Reading the edits to a nanobody against a DUF4347 protein

The target was a DUF4347 domain-containing protein from Alphaproteobacteria, possibly a single domain of it: MGVIVTVIDDSDRVGIAASVTRIGELYMTSVANMVANVLGFLATYTPPPPSPADVLAYSLSHGRLSAPPMPAAGTTKMSKLNVLDHGNTSGLQIGTDWVSTGSFARFQSEFARLTPKFESGAYVHLAHCEAGMNIRLMEMFADTFGVPVVAGRGLTNPVYRANTGNYVRVYPARAGSRPASDTFFWGPSSQ

The starting binder was this nanobody, numbered sequentially along its chain: QVQLVESGGGLVQAGGSLRLSCAASGRTDIIFGTGWFRQAPGKEREIVGAISRSGRRTYYADSVRGRVTISRDYAQNTVYLQMNSLKPEDTAVYYCAASLFFLSSRGLDPEHVNYWGQGTQVTVSS

Predicted structure:
């Protein structure tokens, strides 16, 4: 039910004609711009109409020919947020902003504007080089967003959305404790 | 496909300066990191420095930090390596490198460099 949103540094845009935009792929120039663009996209997003298979399944369960109701525009939440930019073991870039454990507090209130926009079971993928090496920063993101954060430990190829290392998943703290992080392998096509 | 053409190498006296250029052509829209490696005779190829596509991230190896600057000219698709206070140990073939990968803690990883230039010789005499 939720939508996948992917945010790409505008200066790293692949040289494809600007008129060819994938649904949920956005560009950003800063943390504030990223947040504004994500919120703006969600405010007007409507899901695609149900497929013939969805209509058939719904009709069968209801004993008559009918379609599932469409949600109102702007009510869809994110199932996943991907953020694509440069990074290293000390921090990560979001447009012109450098986000690290030392600078996170400057951006925390902007990031927190996205927190209510994640659906149950959503997560954030930080597709930055070596971001999975910085567990403390991942924890800060997870605690702010209230959802798990995933990042690879190796190098990121933004064209294929792949990472050369294993992935780490970090969970938000709750009730004064934090679930243990996971490490897992995720192939290029799993994104 | 991407082609990289280096220029600006040559002979220079110790303490002198050189500026190397790397002109890129072809599918440069998929290049996210560009940098310079060097290889002296009998030694392994080593990174000198790297710059991200936007120019906002740079990396310099410790052996050259403070003596080199990497910059970009976006209109010309050209990356420059300005080398100052040159020493005889800077003598090497210098290679331009381009990568499909984002820059990391160590700039570019040579195993993930996708395109290499032909190299340009820099010789620093005492």
């Amino acid at each position: 039910m939720g939508v996948i949103v992917t945010v790409i540094d505008d200066s790293d845009r692949v040289g494809i004609a600007a008129s060819v935009t994938r649904i949920g792929e956005l560009y950003m120039t800063s943390v504030a711009n990223m947040v504004a663009n994500v919120l703006g996209f969600l405010a007007t997003y409507t899901p695609p109409p149900p497929s013939p298979a969805d209509v058939l399944a719904y009709s069968l369960s209801h004993g008559r020919l009918s379609a599932p109701p469409m949600p109102a525009a702007g009510t869809t939440k994110m199932s996943k947020l991907n953020v694509l930019d440069h990074g290293n073991t000390s921090g990560l870039q979001i447009g012109t902003d450098w986000v690290s454990t030392g600078s996170f507090a400057r951006f925390q209130s902007e990031f927190a504007r996205l927190t209510p926009k994640f659906e149950s079971g959503a997560y954030v993928h930080l597709a930055h080089c070596e971001a999975g090496m910085n567990i403390r920063l991942m924890e800060m993101f997870a605690d702010t967003f209230g959802v798990p954060v995933v990042a690879g430990r190796g190098l990121t190829n933004p064209v294929y959305r792949a990472n050369t290392g294993n992935y780490v998943r970090v969970y938000p703290a709750r009730a004064g404790s934090r679930p243990a992080s996971d490490t897992f392998f995720w192939g290029p096509s799993s994104q | 496909q991407v082609q990289l053409v280096e220029s600006g190498g040559g002979l220079v006296q110790a303490g002198g300066s050189l500026r190397l250029s790397c002109a890129a052509s072809g599918r440069t829209d998929i290049i996210f990191g560009t940098g310079w490696f060097r290889q002296a005779p009998g030694k392994e190829r080593e990174i000198v420095g790297a710059i991200s596509r936007s120019g906002r991230r740079t990396y310099y190896a410790d052996s050259v930090r403070g003596r080199v600057t990497i910059s970009r000219d976006y209109a010309q698709n050209t990356v420059y390596l300005q080398m100052n206070s040159l020493k005889p140990e800077d003598t090497a073939v210098y290679y331009c490198a381009a990568s499909l990968f984002f820059l990391s803690s160590r700039g570019l990883d040579p195993e993930h460099v996708n395109y290499w230039g032909q190299g340009t010789q820099v010789t620093v005499s005492s």

All structures and binding outcomes here were predicted by computer, not measured.

The first mutant carried Phe101→Leu + His112→Phe in CDR3, and was predicted to bind more loosely than the starting design. The binder's Phe101 had rested on target residues Leu155, Thr156, Asn157 and Thr164, and its His112 on Leu155 and Thr164. Both edits thus altered contacts with one patch, but the mutant could not be placed reliably, and neither edit could be blamed alone. The starting design remained the current lead.

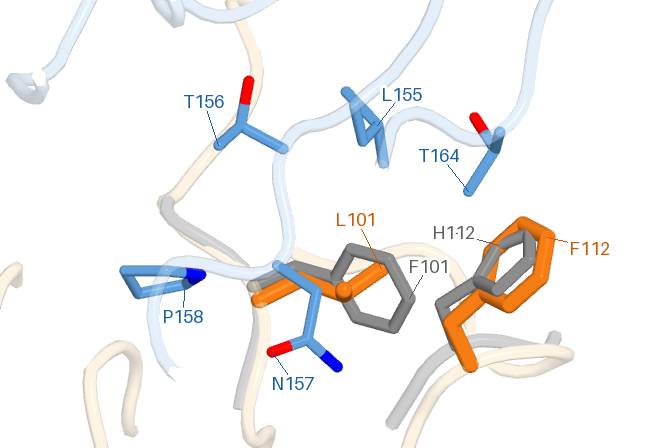
Phe101→Leu + His112→Phe beside target residues Leu155 to Pro158 and Thr164, with old side chains gray, new ones orange and the target's residues blue. In every panel, a dashed line is a polar contact in that particular model; the text counts only contacts that most of the models share.

In CDR2, Arg57→Asn left predicted binding about as it was. The long arginine had lain against the target's Gln93 and Trp98, while the shorter asparagine hydrogen-bonded to Gln93 and leaned on His86. One set of contacts seemed to have been traded for another of similar worth, and the edit was not kept.

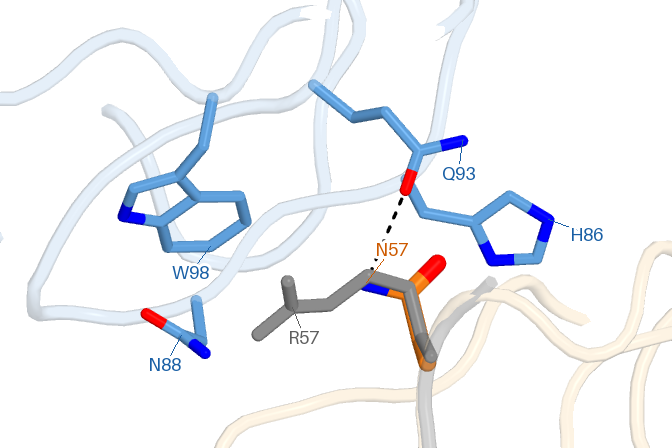
Arg57→Asn with target residues His86, Asn88, Gln93 and Trp98.

For Asp29→Tyr + Arg53→Gln, in CDR1 and CDR2 respectively, the predicted effect on binding was unfavorable. The binder's Asp29 had hydrogen-bonded to the backbone of target Gly15, and its Arg53 to the backbone of Ser11 and Arg13, while also touching Asp12. No dependable pose emerged. Disturbing either set of bonds could have been responsible, and both edits were dropped.

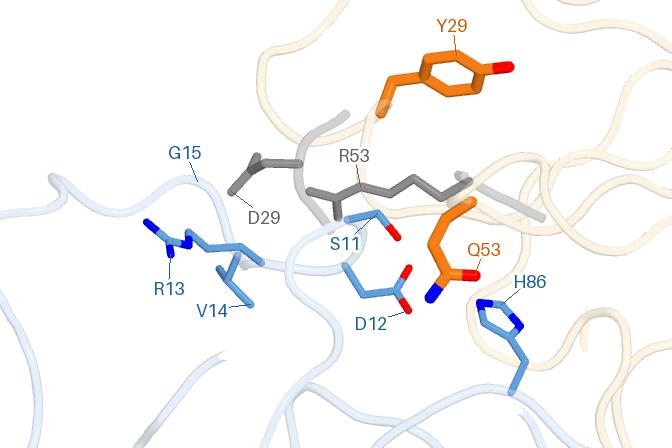
Asp29→Tyr + Arg53→Gln laid onto the earlier design's pose, with target residues Ser11 to Gly15 and His86.

Incorporating Phe101→Leu + Ser104→Gly into CDR3 raised predicted affinity. Leucine kept the contacts with target Leu155, Thr156 and Asn157, though not Thr164. Serine had pressed against the target's Glu130, whereas glycine only grazed it and its neighbors. The binder's Phe102 gained a contact with target Cys129, while its Arg53 and Arg56 lost some of theirs. Smaller residues may have let CDR3 settle better, but the credit belonged to the pair, and this mutant became the current lead.

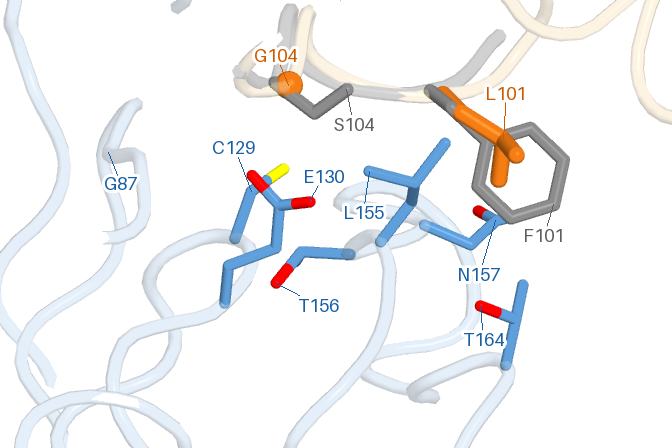
Phe101→Leu + Ser104→Gly with target residues Gly87, Cys129, Glu130, Leu155 to Asn157 and Thr164.

Binding was next computed for Gly104→Leu, which hurt it badly. The glycine had sat lightly against target Gly87, Asn88, Cys129, Glu130 and Leu155, and with leucine there the binder found no convincing placement. A position with few contacts need not have room to spare, and this one probably could not hold a branched side chain. Glycine stayed.

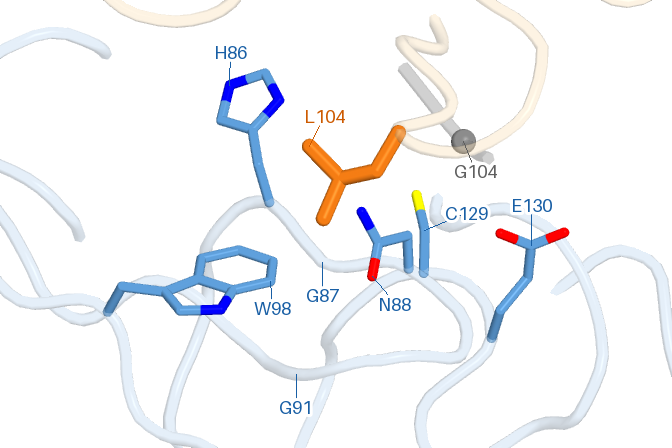
Gly104→Leu laid onto the earlier design's pose, with target residues including His86, Gly87, Asn88, Cys129 and Glu130.

Arg57→Asn was evaluated again, now alongside Leu101 and Gly104, and gave a tighter predicted binder than the current lead. Here arginine had only rested on the target's His86 and Trp98. Asparagine, whose amide can both donate and accept hydrogen bonds, bonded to His86 and Gln93. The binder's Arg53 and Arg56 also gained bonds to the backbone of target Asp12 and Gly95, respectively. The worth of this edit evidently depended on its surroundings, and it was carried forward.

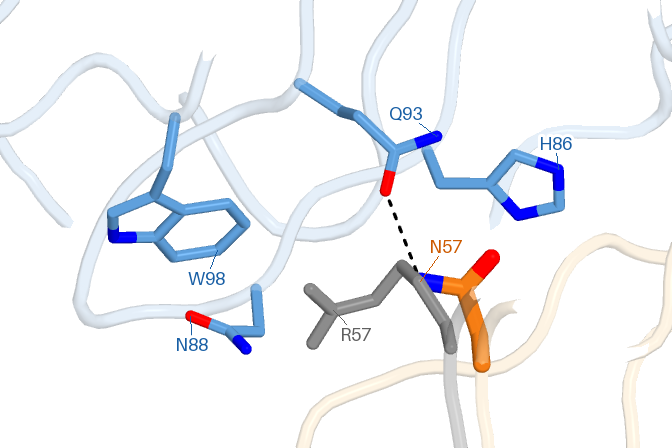
Arg57→Asn with target residues His86, Asn88, Gln93 and Trp98.

Within CDR3, Leu101→Val + Leu103→Phe weakened predicted binding. Valine kept the contacts with target Leu155 to Asn157 but fell short of Thr164, which leucine had reached in the current lead. Phenylalanine merely brushed the target's Gly87, Cys129 and Leu155, as its predecessor had. In CDR2, Arg53 lost both bonds to the target backbone and Asn57 lost its bond to target His86, suggesting a shift in the whole fit. Neither edit was retained.

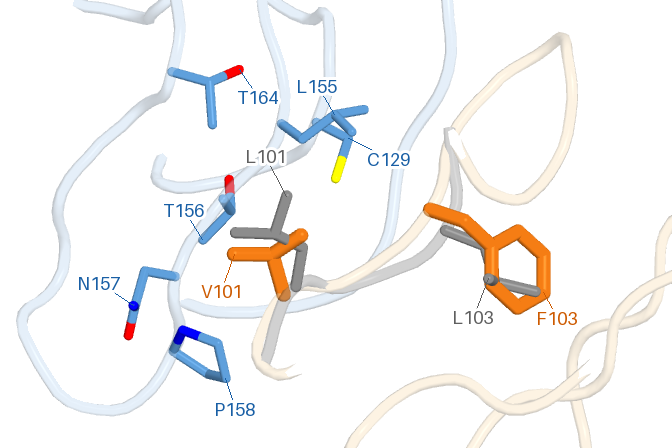
Leu101→Val + Leu103→Phe with target residues Cys129, Leu155 to Pro158 and Thr164.

Taken alone, Asp29→Tyr had a strongly unfavorable effect on predicted binding. In the current lead this CDR1 aspartate only skimmed the target's Val14 and Gly15, and the mutant had no trustworthy pose. So light a contact did not explain so large a loss, although a bulky ring might have crowded that target loop. Aspartate was kept.

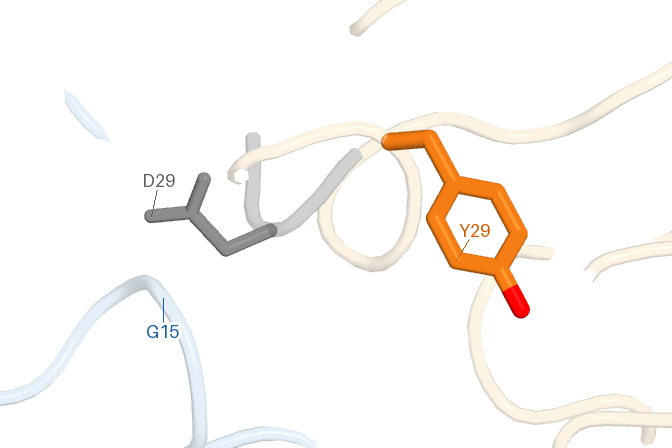
Asp29→Tyr laid onto the earlier design's pose, with target residue Gly15.

Introducing Ser54→Gly into CDR2 reduced predicted affinity. Both residues made only glancing contact with Ser11 and Asp12, in a helix of the target. However, the binder's adjacent Arg53 lost its bonds to the backbone of target Asp12 and Val14, and its Ser105 lost one to target Thr89. Glycine's flexibility may have unsettled the loop that positioned Arg53. The current lead stood.

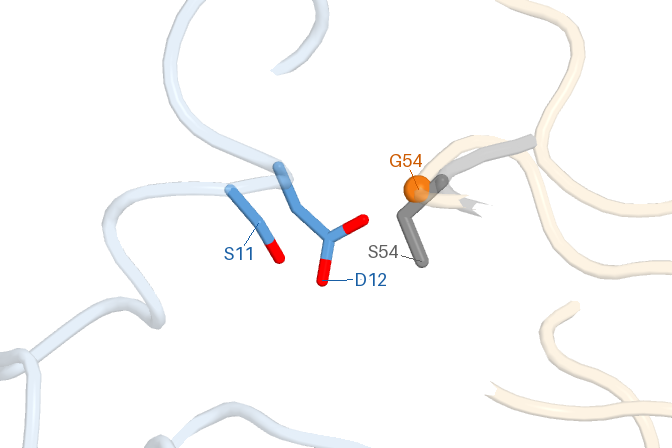
Ser54→Gly with target residues Ser11 and Asp12.

Binding was modelled for Arg53→Phe + Leu103→Val, in CDR2 and CDR3, and it suffered greatly. Phenylalanine still lay against target Val14, but its ring could not replace arginine's hydrogen bonds to the backbone of Asp12 and Val14. Valine gave up a faint contact with target Leu155, and the binder's nearby Ser105 lost both bonds to target Thr89. Polar contacts were lost in two regions, so the cost could not be assigned to one edit. Both were discarded.

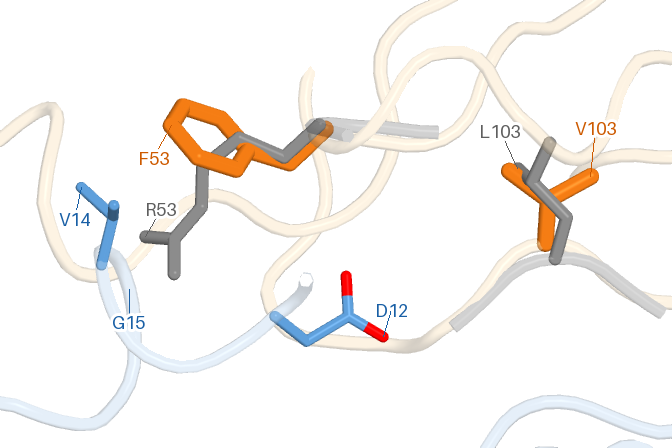
Arg53→Phe + Leu103→Val with target residues Asp12, Val14 and Gly15.

With Leu100→Phe + Leu101→Phe in CDR3, the mutant was predicted to be a far looser binder than the current lead. The binder's Leu100 had just reached target Thr156 to Pro158, while its Leu101 sat on Leu155 to Asn157 and Thr164. No firm pose was found. The starting design had accommodated Phe101, so the trouble may have been a ring at position 100, or two rings side by side. Both leucines remained.

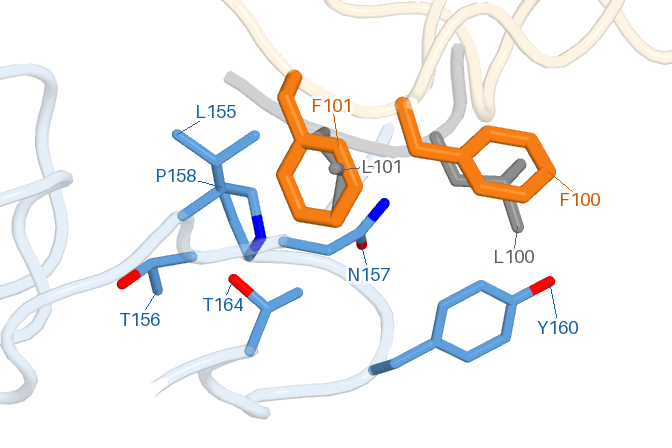
Leu100→Phe + Leu101→Phe with target residues Leu155 to Pro158, Tyr160 and Thr164.

Also in CDR3, Gly104→Asp sharply weakened predicted binding. The glycine had lain close to the target's Gly87, Cys129 and Glu130, and the mutant's placement was uncertain. An aspartate there could have been repelled by Glu130, but uncharged leucine had also fared very badly, making lack of space the simpler shared explanation. The edit was rejected.

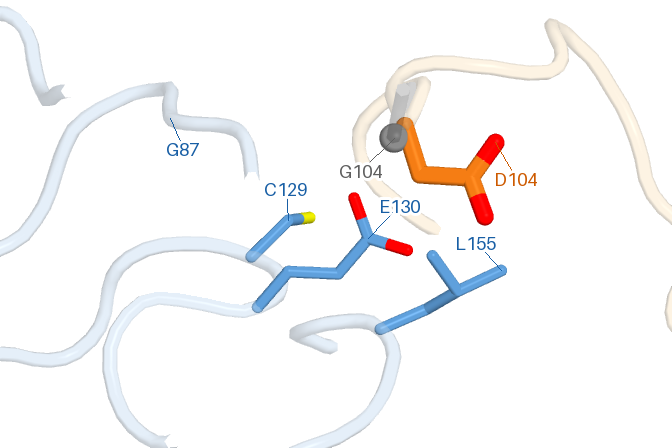
Gly104→Asp with target residues Gly87, Cys129, Glu130 and Leu155.

Asn57→Arg + Gly104→Ser restored two starting residues, and the predicted effect on binding was highly unfavorable. The pair removed the asparagine bonded to target His86 and Gln93 and put a side chain back beside target Glu130, leaving no credible pose. Only Leu101 distinguished this mutant from the starting design, which suggested that the leucine alone did not account for the earlier gains. The current lead was unchanged.

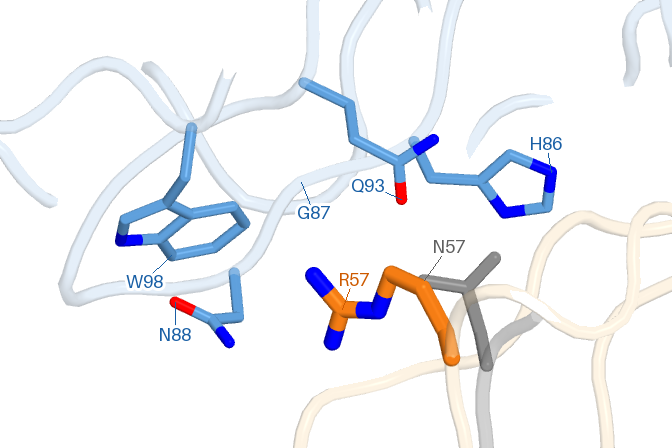
Asn57→Arg, with target residues His86, Gly87, Asn88, Gln93 and Trp98.

Putting Asn57→Leu into CDR2 lowered predicted affinity. Leucine is close to asparagine in size and still touched the target's His86 and Gln93, but it could hydrogen-bond to neither. The binder's Leu101 also slipped off target Thr156. The comparison suggested that this site rewarded polar bonding over simple filling, and asparagine was retained.

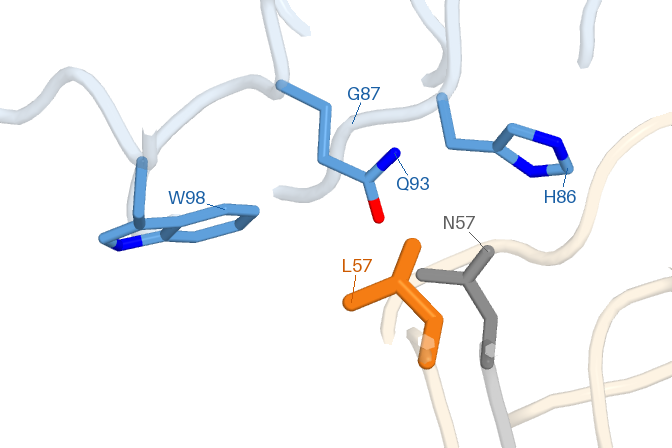
Asn57→Leu with target residues His86, Gly87, Gln93 and Trp98.

Binding was computed for Asp109→Tyr + His112→Phe in CDR3, and the pair helped it. The aspartate had made no lasting contact, whereas tyrosine lay against the target's Glu130 and Leu155 and hydrogen-bonded to Glu130. Phenylalanine rested on target Thr164 as histidine had, although the binder's Leu101 lost its own contact there. The new tyrosine contacts offered a plausible explanation, but the edits arrived together. Both entered the current lead.

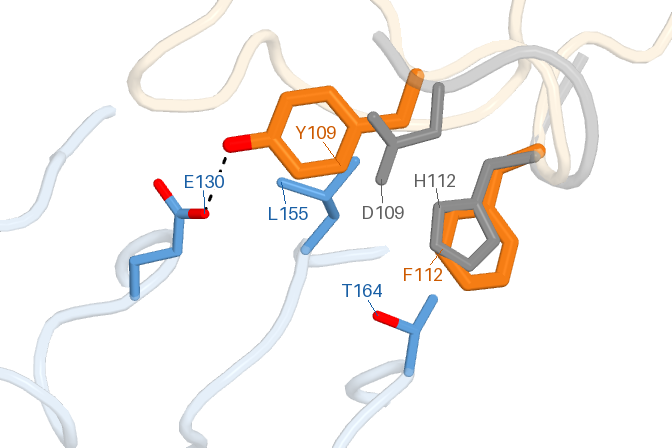
Asp109→Tyr + His112→Phe with target residues Glu130, Leu155 and Thr164.

The mutant bearing Arg56→Ile + Phe112→Pro, in CDR2 and CDR3, was expected to bind much more loosely than the current lead. The binder's Arg56 had formed a salt bridge with target Asp9 and hydrogen bonds to Ser11 and the backbone of Gly95, none of which isoleucine's side chain could supply. Proline removed the ring resting on target Thr164 and may have distorted CDR3. No reliable pose was available to separate these effects, and neither edit was kept.

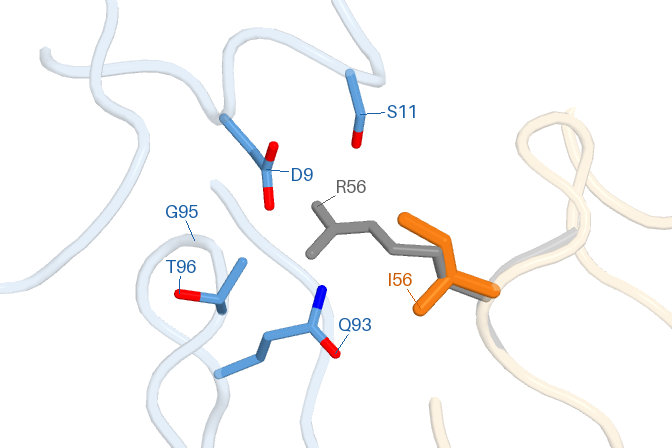
Arg56→Ile laid onto the earlier design's pose, with target residues Asp9, Ser11, Gln93, Gly95 and Thr96.

Back in CDR3, Tyr109→Ala weakened predicted binding. Alanine made no steady contact, giving up both the hydrogen bond to target Glu130 and the packing against Glu130 and Leu155. A contact regained between the binder's Phe102 and target Cys129 did not compensate. This single edit showed that the tyrosine contributed in its own right, and it stayed.

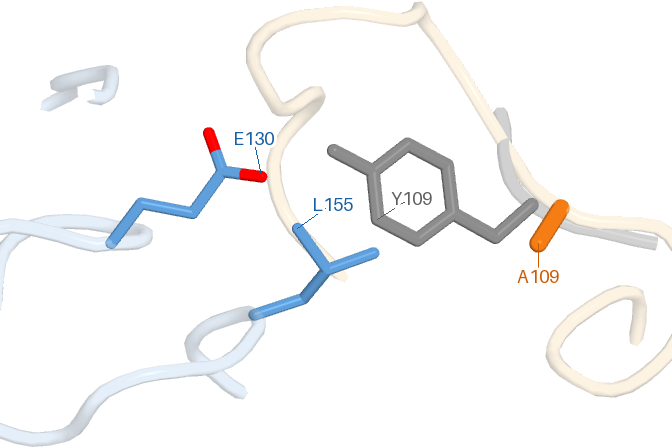
Tyr109→Ala with target residues Glu130 and Leu155.

For Tyr109→Phe, the predicted effect on binding was severely unfavorable. Phenylalanine differs only in lacking the hydroxyl, yet it lost all contact with the target's Glu130 and only grazed Leu155. The hydrogen bond had probably held the ring in place. The contacts did not explain why this loss exceeded the one with alanine. Tyrosine was kept.

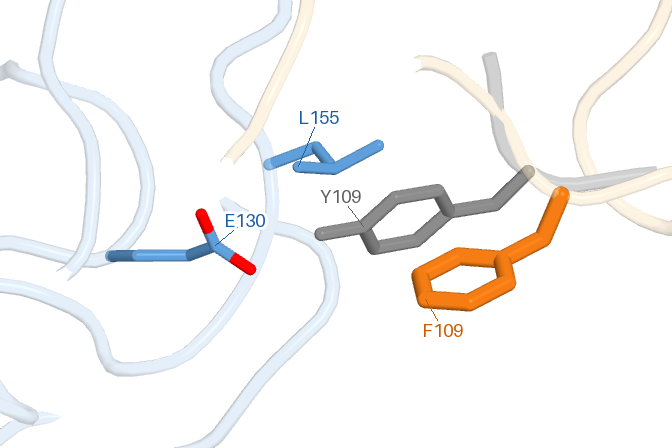
Tyr109→Phe with target residues Glu130 and Leu155.

The best design overall therefore carried Arg57→Asn + Phe101→Leu + Ser104→Gly + Asp109→Tyr + His112→Phe. It was predicted to bind far better than the starting design, with moderate confidence in the modelled interface.

Its sequence was: QVQLVESGGGLVQAGGSLRLSCAASGRTDIIFGTGWFRQAPGKEREIVGAISRSGRNTYYADSVRGRVTISRDYAQNTVYLQMNSLKPEDTAVYYCAASLLFLGSRGLYPEFVNYWGQGTQVTVSS

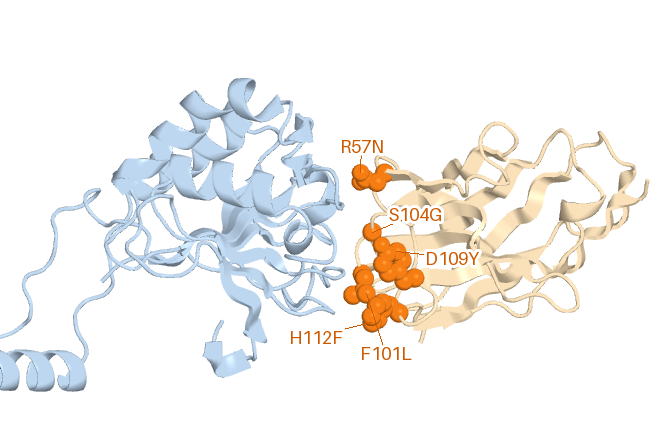
The whole final complex, with the target pale blue, the binder pale orange and the side chains that differ from the start as orange spheres.

For this target, the predictions favored polar side chains in CDR2: an amide at binder position 57 for target His86 and Gln93, Arg56 for target Asp9, Ser11 and Gly95, and Arg53 for the target backbone at Asp12 and Val14. Those two arginines were only ever changed alongside other edits, so their importance was less certain.

In CDR3, the predictions favored glycine at 104 and a tyrosine at 109, with its hydroxyl available to target Glu130. Leu101 covered target Leu155 to Asn157, and Phe112 covered target Thr164. Three unedited binder residues also carried the modelled interface: Phe32 on target Ile16, Pro158 and Val159; Phe102 across target Asp12, Leu84 to His86, Thr156 and Pro158; and Ser105, hydrogen-bonded to target Thr89 and Glu130.

The predictions argued against leucine or aspartate at binder position 104, tyrosine at 29, glycine at 54, paired rings at 100 and 101, and nonpolar replacements for the hydrogen-bonding residues at 57 and 109.